Researcher: The target is a T9SS type A sorting domain-containing protein from the Bacteroidota/Chlorobiota group, possibly just one domain of it.

Its sequence is: MKTAPDITYVKRKSEPIIPQTTILWQNYPNPFNPKTSIRYSIRSNLDVSIKVYDLLGKEIATLVNEKKPAGAYTVEFDASKLSSGIYFYQLQAGDFIETKKMILMR

The starting minibinder, 80 residues long, is: SSRFEIFAIAFRALRSEGFSREELIEEVREVLYEQKKLNGVSREEMQEFFDLFRKDTDLTDEERELLEAIEKLFEKIFSQ

Computed backbone of the complex, before any changes:
Amino acid sequence: MKTAPDITYVKRKSEPIIPQTTILWQNYPNPFNPKTSIRYSIRSNLDVSIKVYDLLGKEIATLVNEKKPAGAYTVEFDASKLSSGIYFYQLQAGDFIETKKMILMR
Amino acid sequence: SSRFEIFAIAFRALRSEGFSREELIEEVREVLYEQKKLNGVSREEMQEFFDLFRKDTDLTDEERELLEAIEKLFEKIFSQ
């Protein structure tokens, strides 16, 4: 019976490119002026929306509102027409809902 | 979703980050001035917001006091 060599390095299969979870990241830069990027990932094909709100809940913008395949994504928000202040962005992807704060410093 | 639901999320998020009641009221004051300046909300829309918030029987004492402070601030700003 032939024993296998003692090898300390074994090639691993490539990791899946499909995200394992649905995630909303903090925008970058933050604070921002007047543009920022919002990263998110979704684990399956979902209806996705990202909406921006002011502190009193007024919808300021819809950045994403479409069905998207599983994957990792980035969307840019341009706040050129807004005053400095605190704003919120919300990802809805199927049953996943998450809201994060961003700070516009014009 | 309704303005009330989004405001409740925003309020809780800022409180969890350590904003004082006074800091929260200052942020709201800035938003109210912007909305008045840009005609971004009618008086009727703001009254509906306060009415919906007031009907919520699960408000904490802190939330109720904040709502009352915001309503007074709104009346002061929109009466000018």

Where does it sit?

Modeller: Its first two helices lie against target strand residues Y53, D54, I86, F88, Q90, T99 and K101, and loop residues L55 to K58 and S83. Every residue we discuss below position 50 is the binder's, and the rest are the target's. All structures and binding effects here are model predictions, so experiments might tell a different story.

Researcher: In helix 1, A10 rests against target F88. What does A10N do?

Modeller: It gives a large predicted gain and becomes the working design. Asparagine keeps the F88 contact and hydrogen bonds to the backbone of D54, probably satisfying a polar group that alanine's methyl cannot.

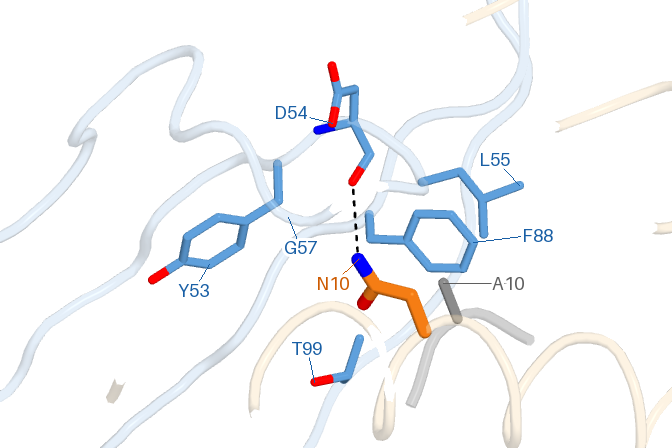
A10N near D54, L55 and F88, with the old side chain gray, the new one orange and target residues blue. Dashes in these pictures mark polar contacts in a single prediction; a bond that most other predictions lack is treated as absent in the text.

Researcher: Loop residue F19 packs against target I86. What about F19Y?

Modeller: This is predicted to boost binding, and it is kept. The ring still meets I86. The added hydroxyl may suit a spot near target K101, though the packing alone doesn't explain the gain.

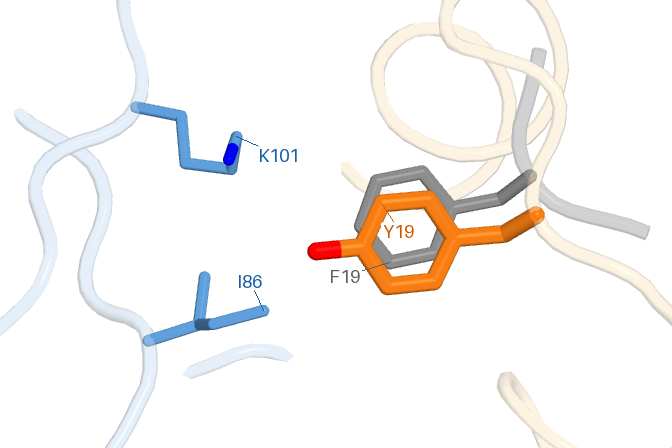
F19Y with target I86 and K101.

Researcher: E27, in helix 2, also touches I86. How does E27R fare?

Modeller: The predicted loss is large, so E27 stays. Arginine still packs on I86, leaving no clear explanation in the contacts.

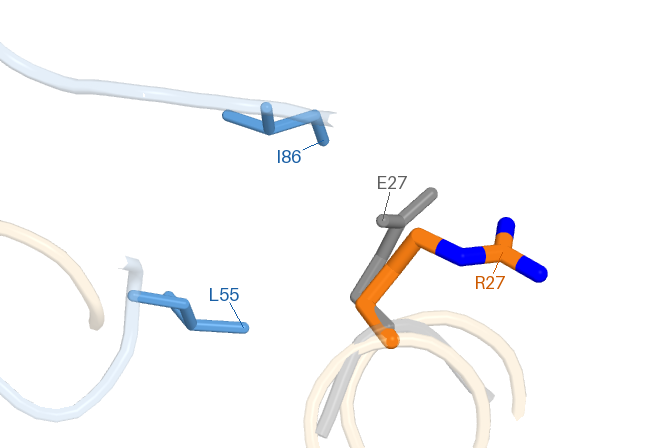
E27R with target L55 and I86.

Researcher: N10 now bonds to the backbone of both D54 and L55 while touching F88. And N10Y?

Modeller: It is predicted to diminish binding sharply and is dropped. The binder shifts, and tyrosine lies against F88, T99, K100 and K101 without those backbone bonds. L14 also loses L55 and F88. The ring is probably too bulky for asparagine's place.

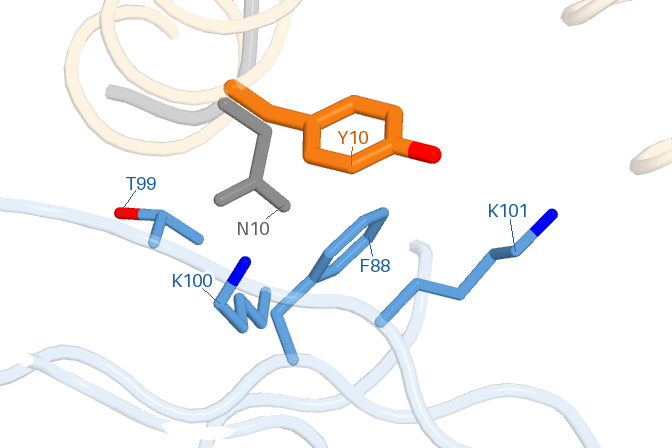
N10Y with target F88, T99, K100 and K101, the old binder laid onto the new pose.

Researcher: A13, in helix 1, only grazes target F88. What comes of A13I?

Modeller: A predicted gain, which joins the working design. Isoleucine reaches both F88 and T99, although V28 loses contact with L55. The larger hydrophobic side chain likely fills space that alanine leaves empty.

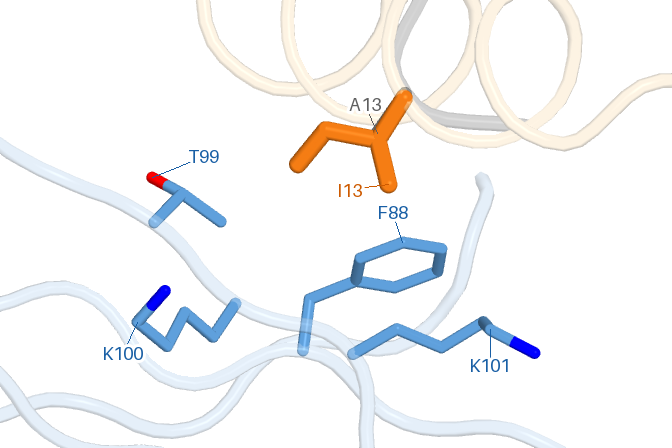
A13I with target F88, T99, K100 and K101.

Researcher: One design pairs I6V with Y33R. I6, in helix 1, lies on target Y53 and G57, while Y33, in helix 2, has no consistent target contact.

Modeller: Predicted binding is essentially unchanged, and neither is adopted. Valine keeps both contacts, and arginine finds no steady partner.

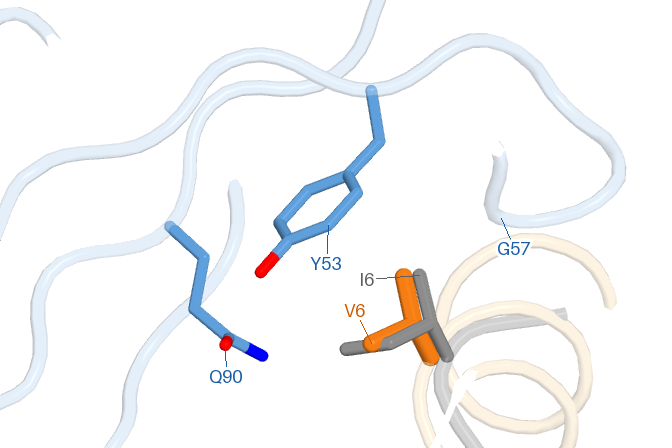
I6V with target Y53, G57 and Q90.

Researcher: And I6V alone, at that same Y53 and G57 patch?

Modeller: Again the prediction is level, so I6 remains. Valine covers the same residues, suggesting that isoleucine's extra carbon matters little.

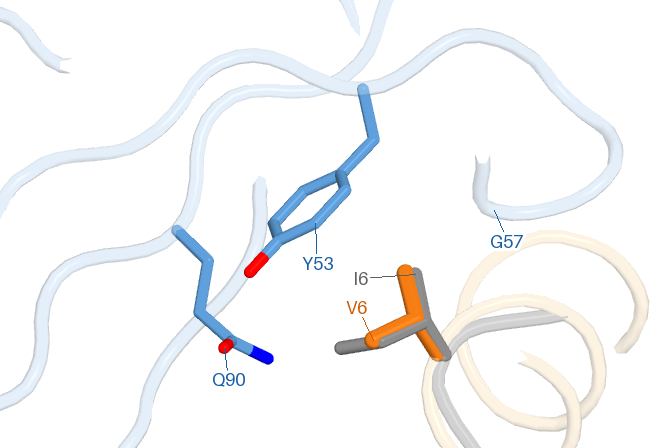
I6V as a single substitution, with target Y53, G57 and Q90.

Researcher: E34, in helix 2, hydrogen bonds to target S83. What happens with E34Q?

Modeller: There is no appreciable predicted change, and E34 stays. Glutamine only brushes S83, and L14 loses contact with K101. Neither interaction seems to carry much weight.

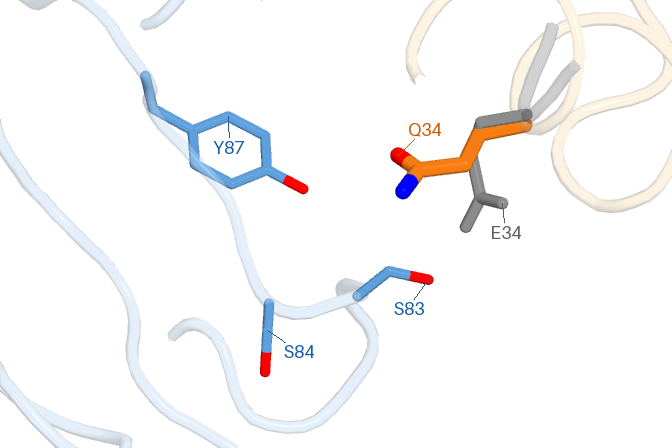
E34Q with target S83, S84 and Y87.

Researcher: How about R3P with L32F? R3, in helix 1, bonds to the L56 backbone and packs on G57 and K58. L32, in helix 2, rests on L56.

Modeller: The pair is predicted to diminish binding and is set aside. Proline cannot donate that hydrogen bond, and both new residues barely reach the target loop. V28 trades L56 for L55, and binder G40 loses its backbone bond to K58. The hold on this loop probably loosens, but either substitution could be responsible.

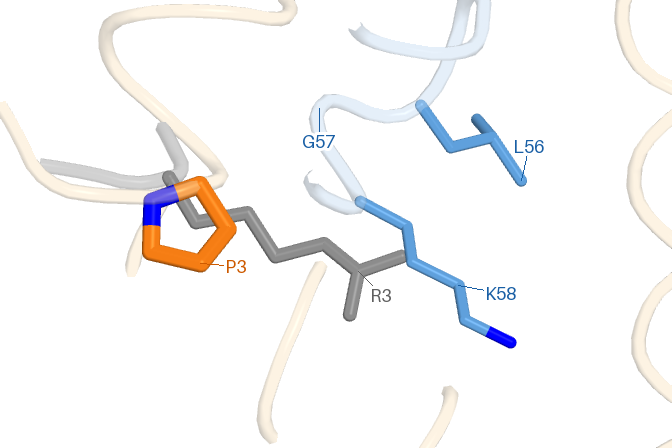
R3P with target L56, G57 and K58.

Researcher: S1, at the binder's tip, makes no lasting target contact. What does S1M do?

Modeller: It is neutral in the predictions and isn't kept. Methionine reaches target I97, but a contact from a presumably mobile terminus may be worth little.

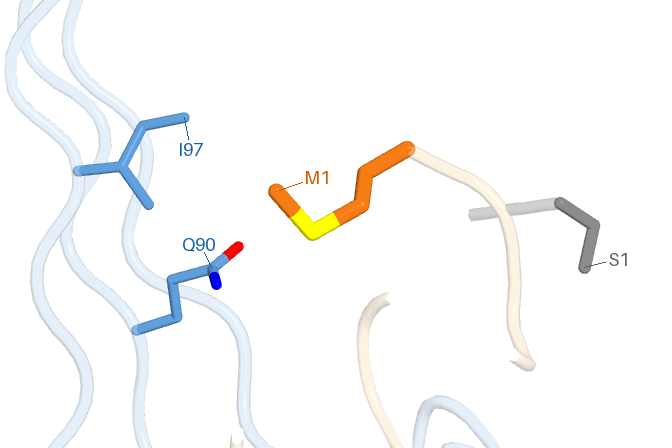
S1M with target Q90 and I97, the old binder laid onto the new pose.

Researcher: M46, in helix 3, just brushes target L56. And M46L?

Modeller: Predicted binding holds steady, and M46 remains. Leucine has no consistent target contact, so that light touch appears dispensable.

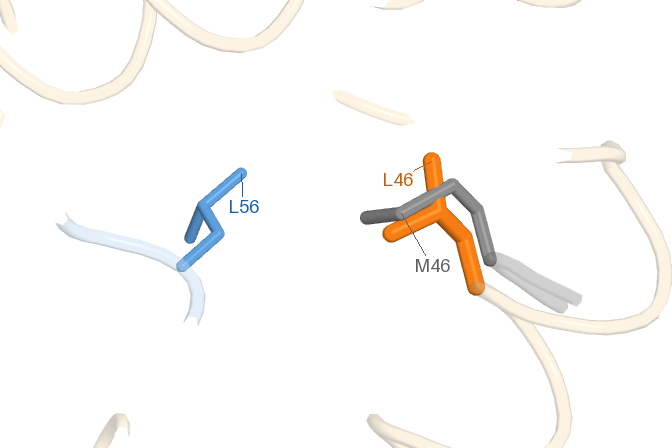
M46L with target L56.

Researcher: Take two loop substitutions, Y19H and V41I. In the working design Y19 hydrogen bonds to target K101, and V41 has no steady partner.

Modeller: Together they bring a predicted loss and are dropped. Histidine hardly touches K101, L14 loses that lysine too, and I41 makes no regular contact. The shorter ring may fail to reach where tyrosine's hydroxyl does, though V41I could contribute.

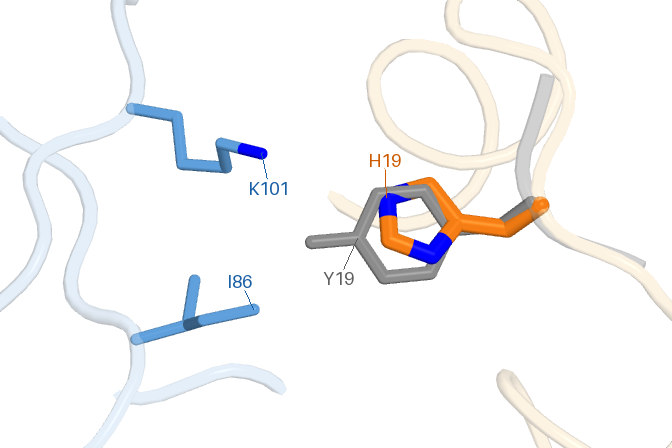
Y19H with target I86 and K101.

Researcher: What about I6R with Q35D? I6 sits on Y53 and G57, and Q35, in helix 2, hydrogen bonds to target D54.

Modeller: This design is predicted to diminish binding, so both are left out. Arginine keeps the packing and adds a bond to the G57 backbone. Aspartate puts a negative charge beside D54, and V31 loses contact with that residue. Repulsion is a plausible cause, but the substitutions aren't separated.

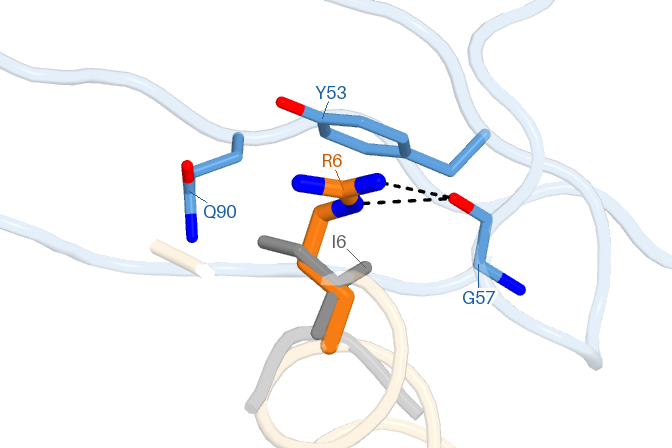
I6R with target Y53, G57 and Q90.

Researcher: Back at M46, with its slight touch on L56, how does M46V fare?

Modeller: It shows a predicted loss and is discarded. Valine has no steady target contact, and R3 loses its bond to the L56 backbone. Since leucine also gives up the contact without penalty, the cause may be indirect: short, beta-branched valine could support the helical bundle less well.

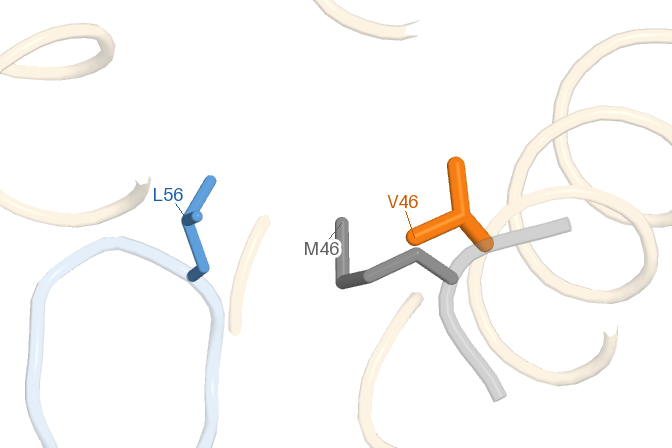
M46V with target L56.

Researcher: Consider F7H with N10I, both in helix 1. F7 packs on target L55 and L56, and N10 bonds to the D54 and L55 backbone beside F88.

Modeller: The predicted loss is large, and neither is kept. No reliable binding arrangement emerges, so the new contacts are unknown. Isoleucine cannot make asparagine's side-chain bonds, and histidine is more polar against the leucines. Either or both could matter.

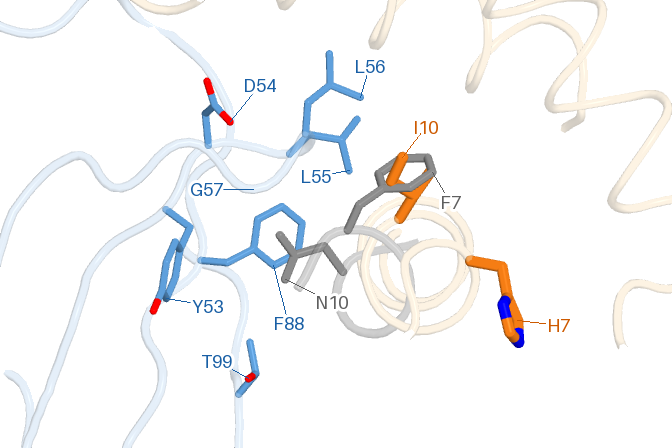
N10I and F7H near target D54, L55, L56 and F88, the variant laid onto the earlier design's pose.

Researcher: L32 packs against target L56. What does L32R do by itself?

Modeller: It is predicted to diminish binding greatly, so leucine stays. Arginine scarcely meets L56, and the G40 bond to K58 disappears. A charged side chain is probably a poor substitute for snug hydrophobic packing here.

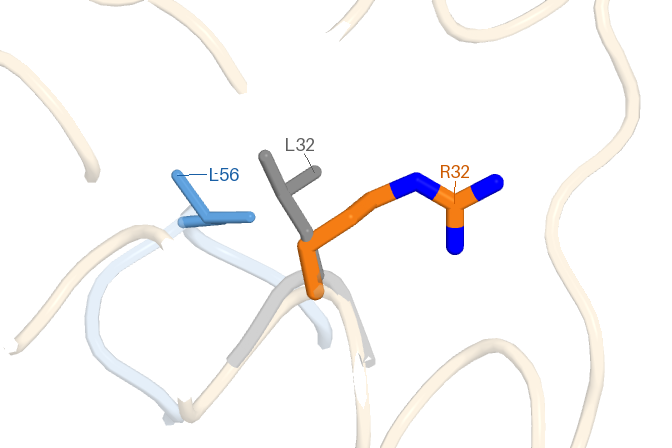
L32R with target L56.

Researcher: And E27R with Q35Y? E27 touches target I86, and Q35 hydrogen bonds to D54.

Modeller: The pair is predicted to boost binding, and both enter the working design. R27 still touches I86. Y35 keeps a bond to D54 and packs on D54, L56 and K58. V28 regains L55, while the V31 contact with D54 and the G40 bond to K58 go. Tyrosine's broader coverage is a plausible reason, given the earlier predicted loss for E27R alone. But Q35Y never appears alone and the background now includes I13, so the credit is uncertain.

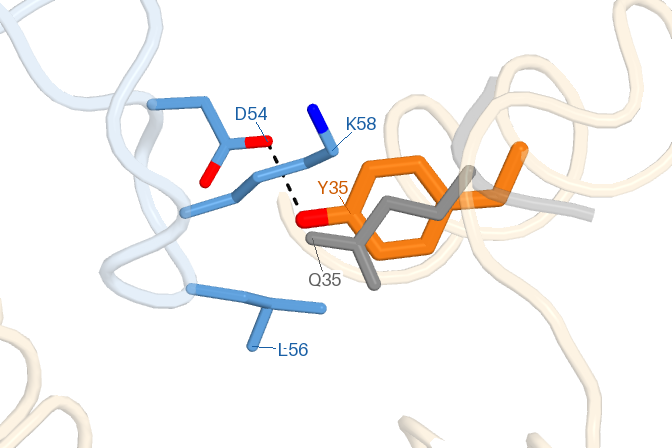
Q35Y with target D54, L56 and K58.

Researcher: F7 now rests on target L56. What about F7L?

Modeller: The prediction shows no real difference, and F7 stays. Leucine keeps the L56 contact, while binder F11 picks up L55 and L14 loses it. A hydrophobic side chain seems sufficient, aromatic or not.

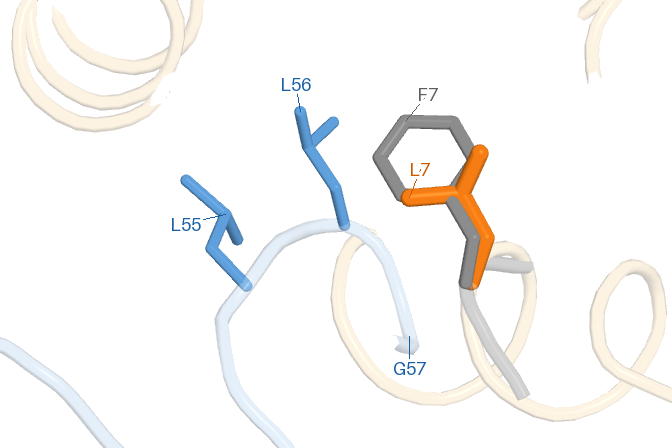
F7L with target L55, L56 and G57.

Researcher: Which design is best overall?

Modeller: The one carrying A10N, A13I, F19Y, E27R and Q35Y. It has a large predicted gain over the start and a confidently modelled interface.

Its sequence is: SSRFEIFAINFRILRSEGYSREELIERVREVLYEYKKLNGVSREEMQEFFDLFRKDTDLTDEERELLEAIEKLFEKIFSQ

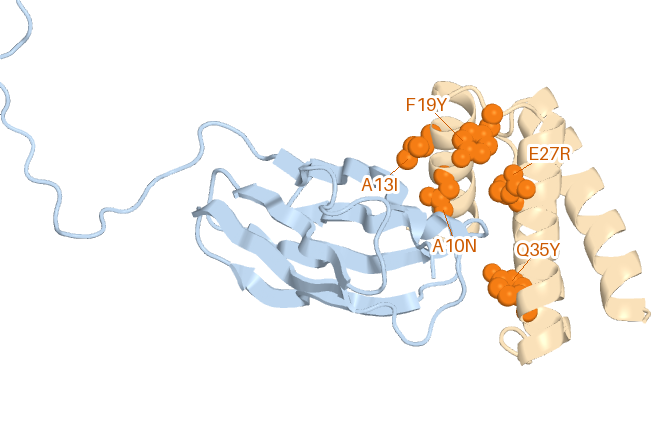
The final complex, with the target pale blue, the binder pale orange and side chains that differ from the start as orange spheres.

Researcher: So what does this target want from a binder?

Modeller: The predictions favor a compact polar side chain at binder position 10, with asparagine bonding to the target's D54 and L55 backbone. Around it they favor hydrophobic packing: I13 on F88 and T99, L14 on L55 and F88, isoleucine or valine at 6 on Y53, and L32 and phenylalanine or leucine at 7 on L56, alongside V28 and V31.

At the edges, the favored design has Y19 touching I86 and bonding to K101, E17 forming a salt bridge with K101, and R3 bonding to the L56 backbone. Y35 spans D54, L56 and K58, though its support comes only in combination with R27.

The predictions argue against a bulky ring at 10, arginine at 32, valine at 46, and arginine at 27 as a lone substitution. Paired substitutions also cast doubt on proline at 3, histidine at 19, and an acidic residue at 35 facing the target's D54.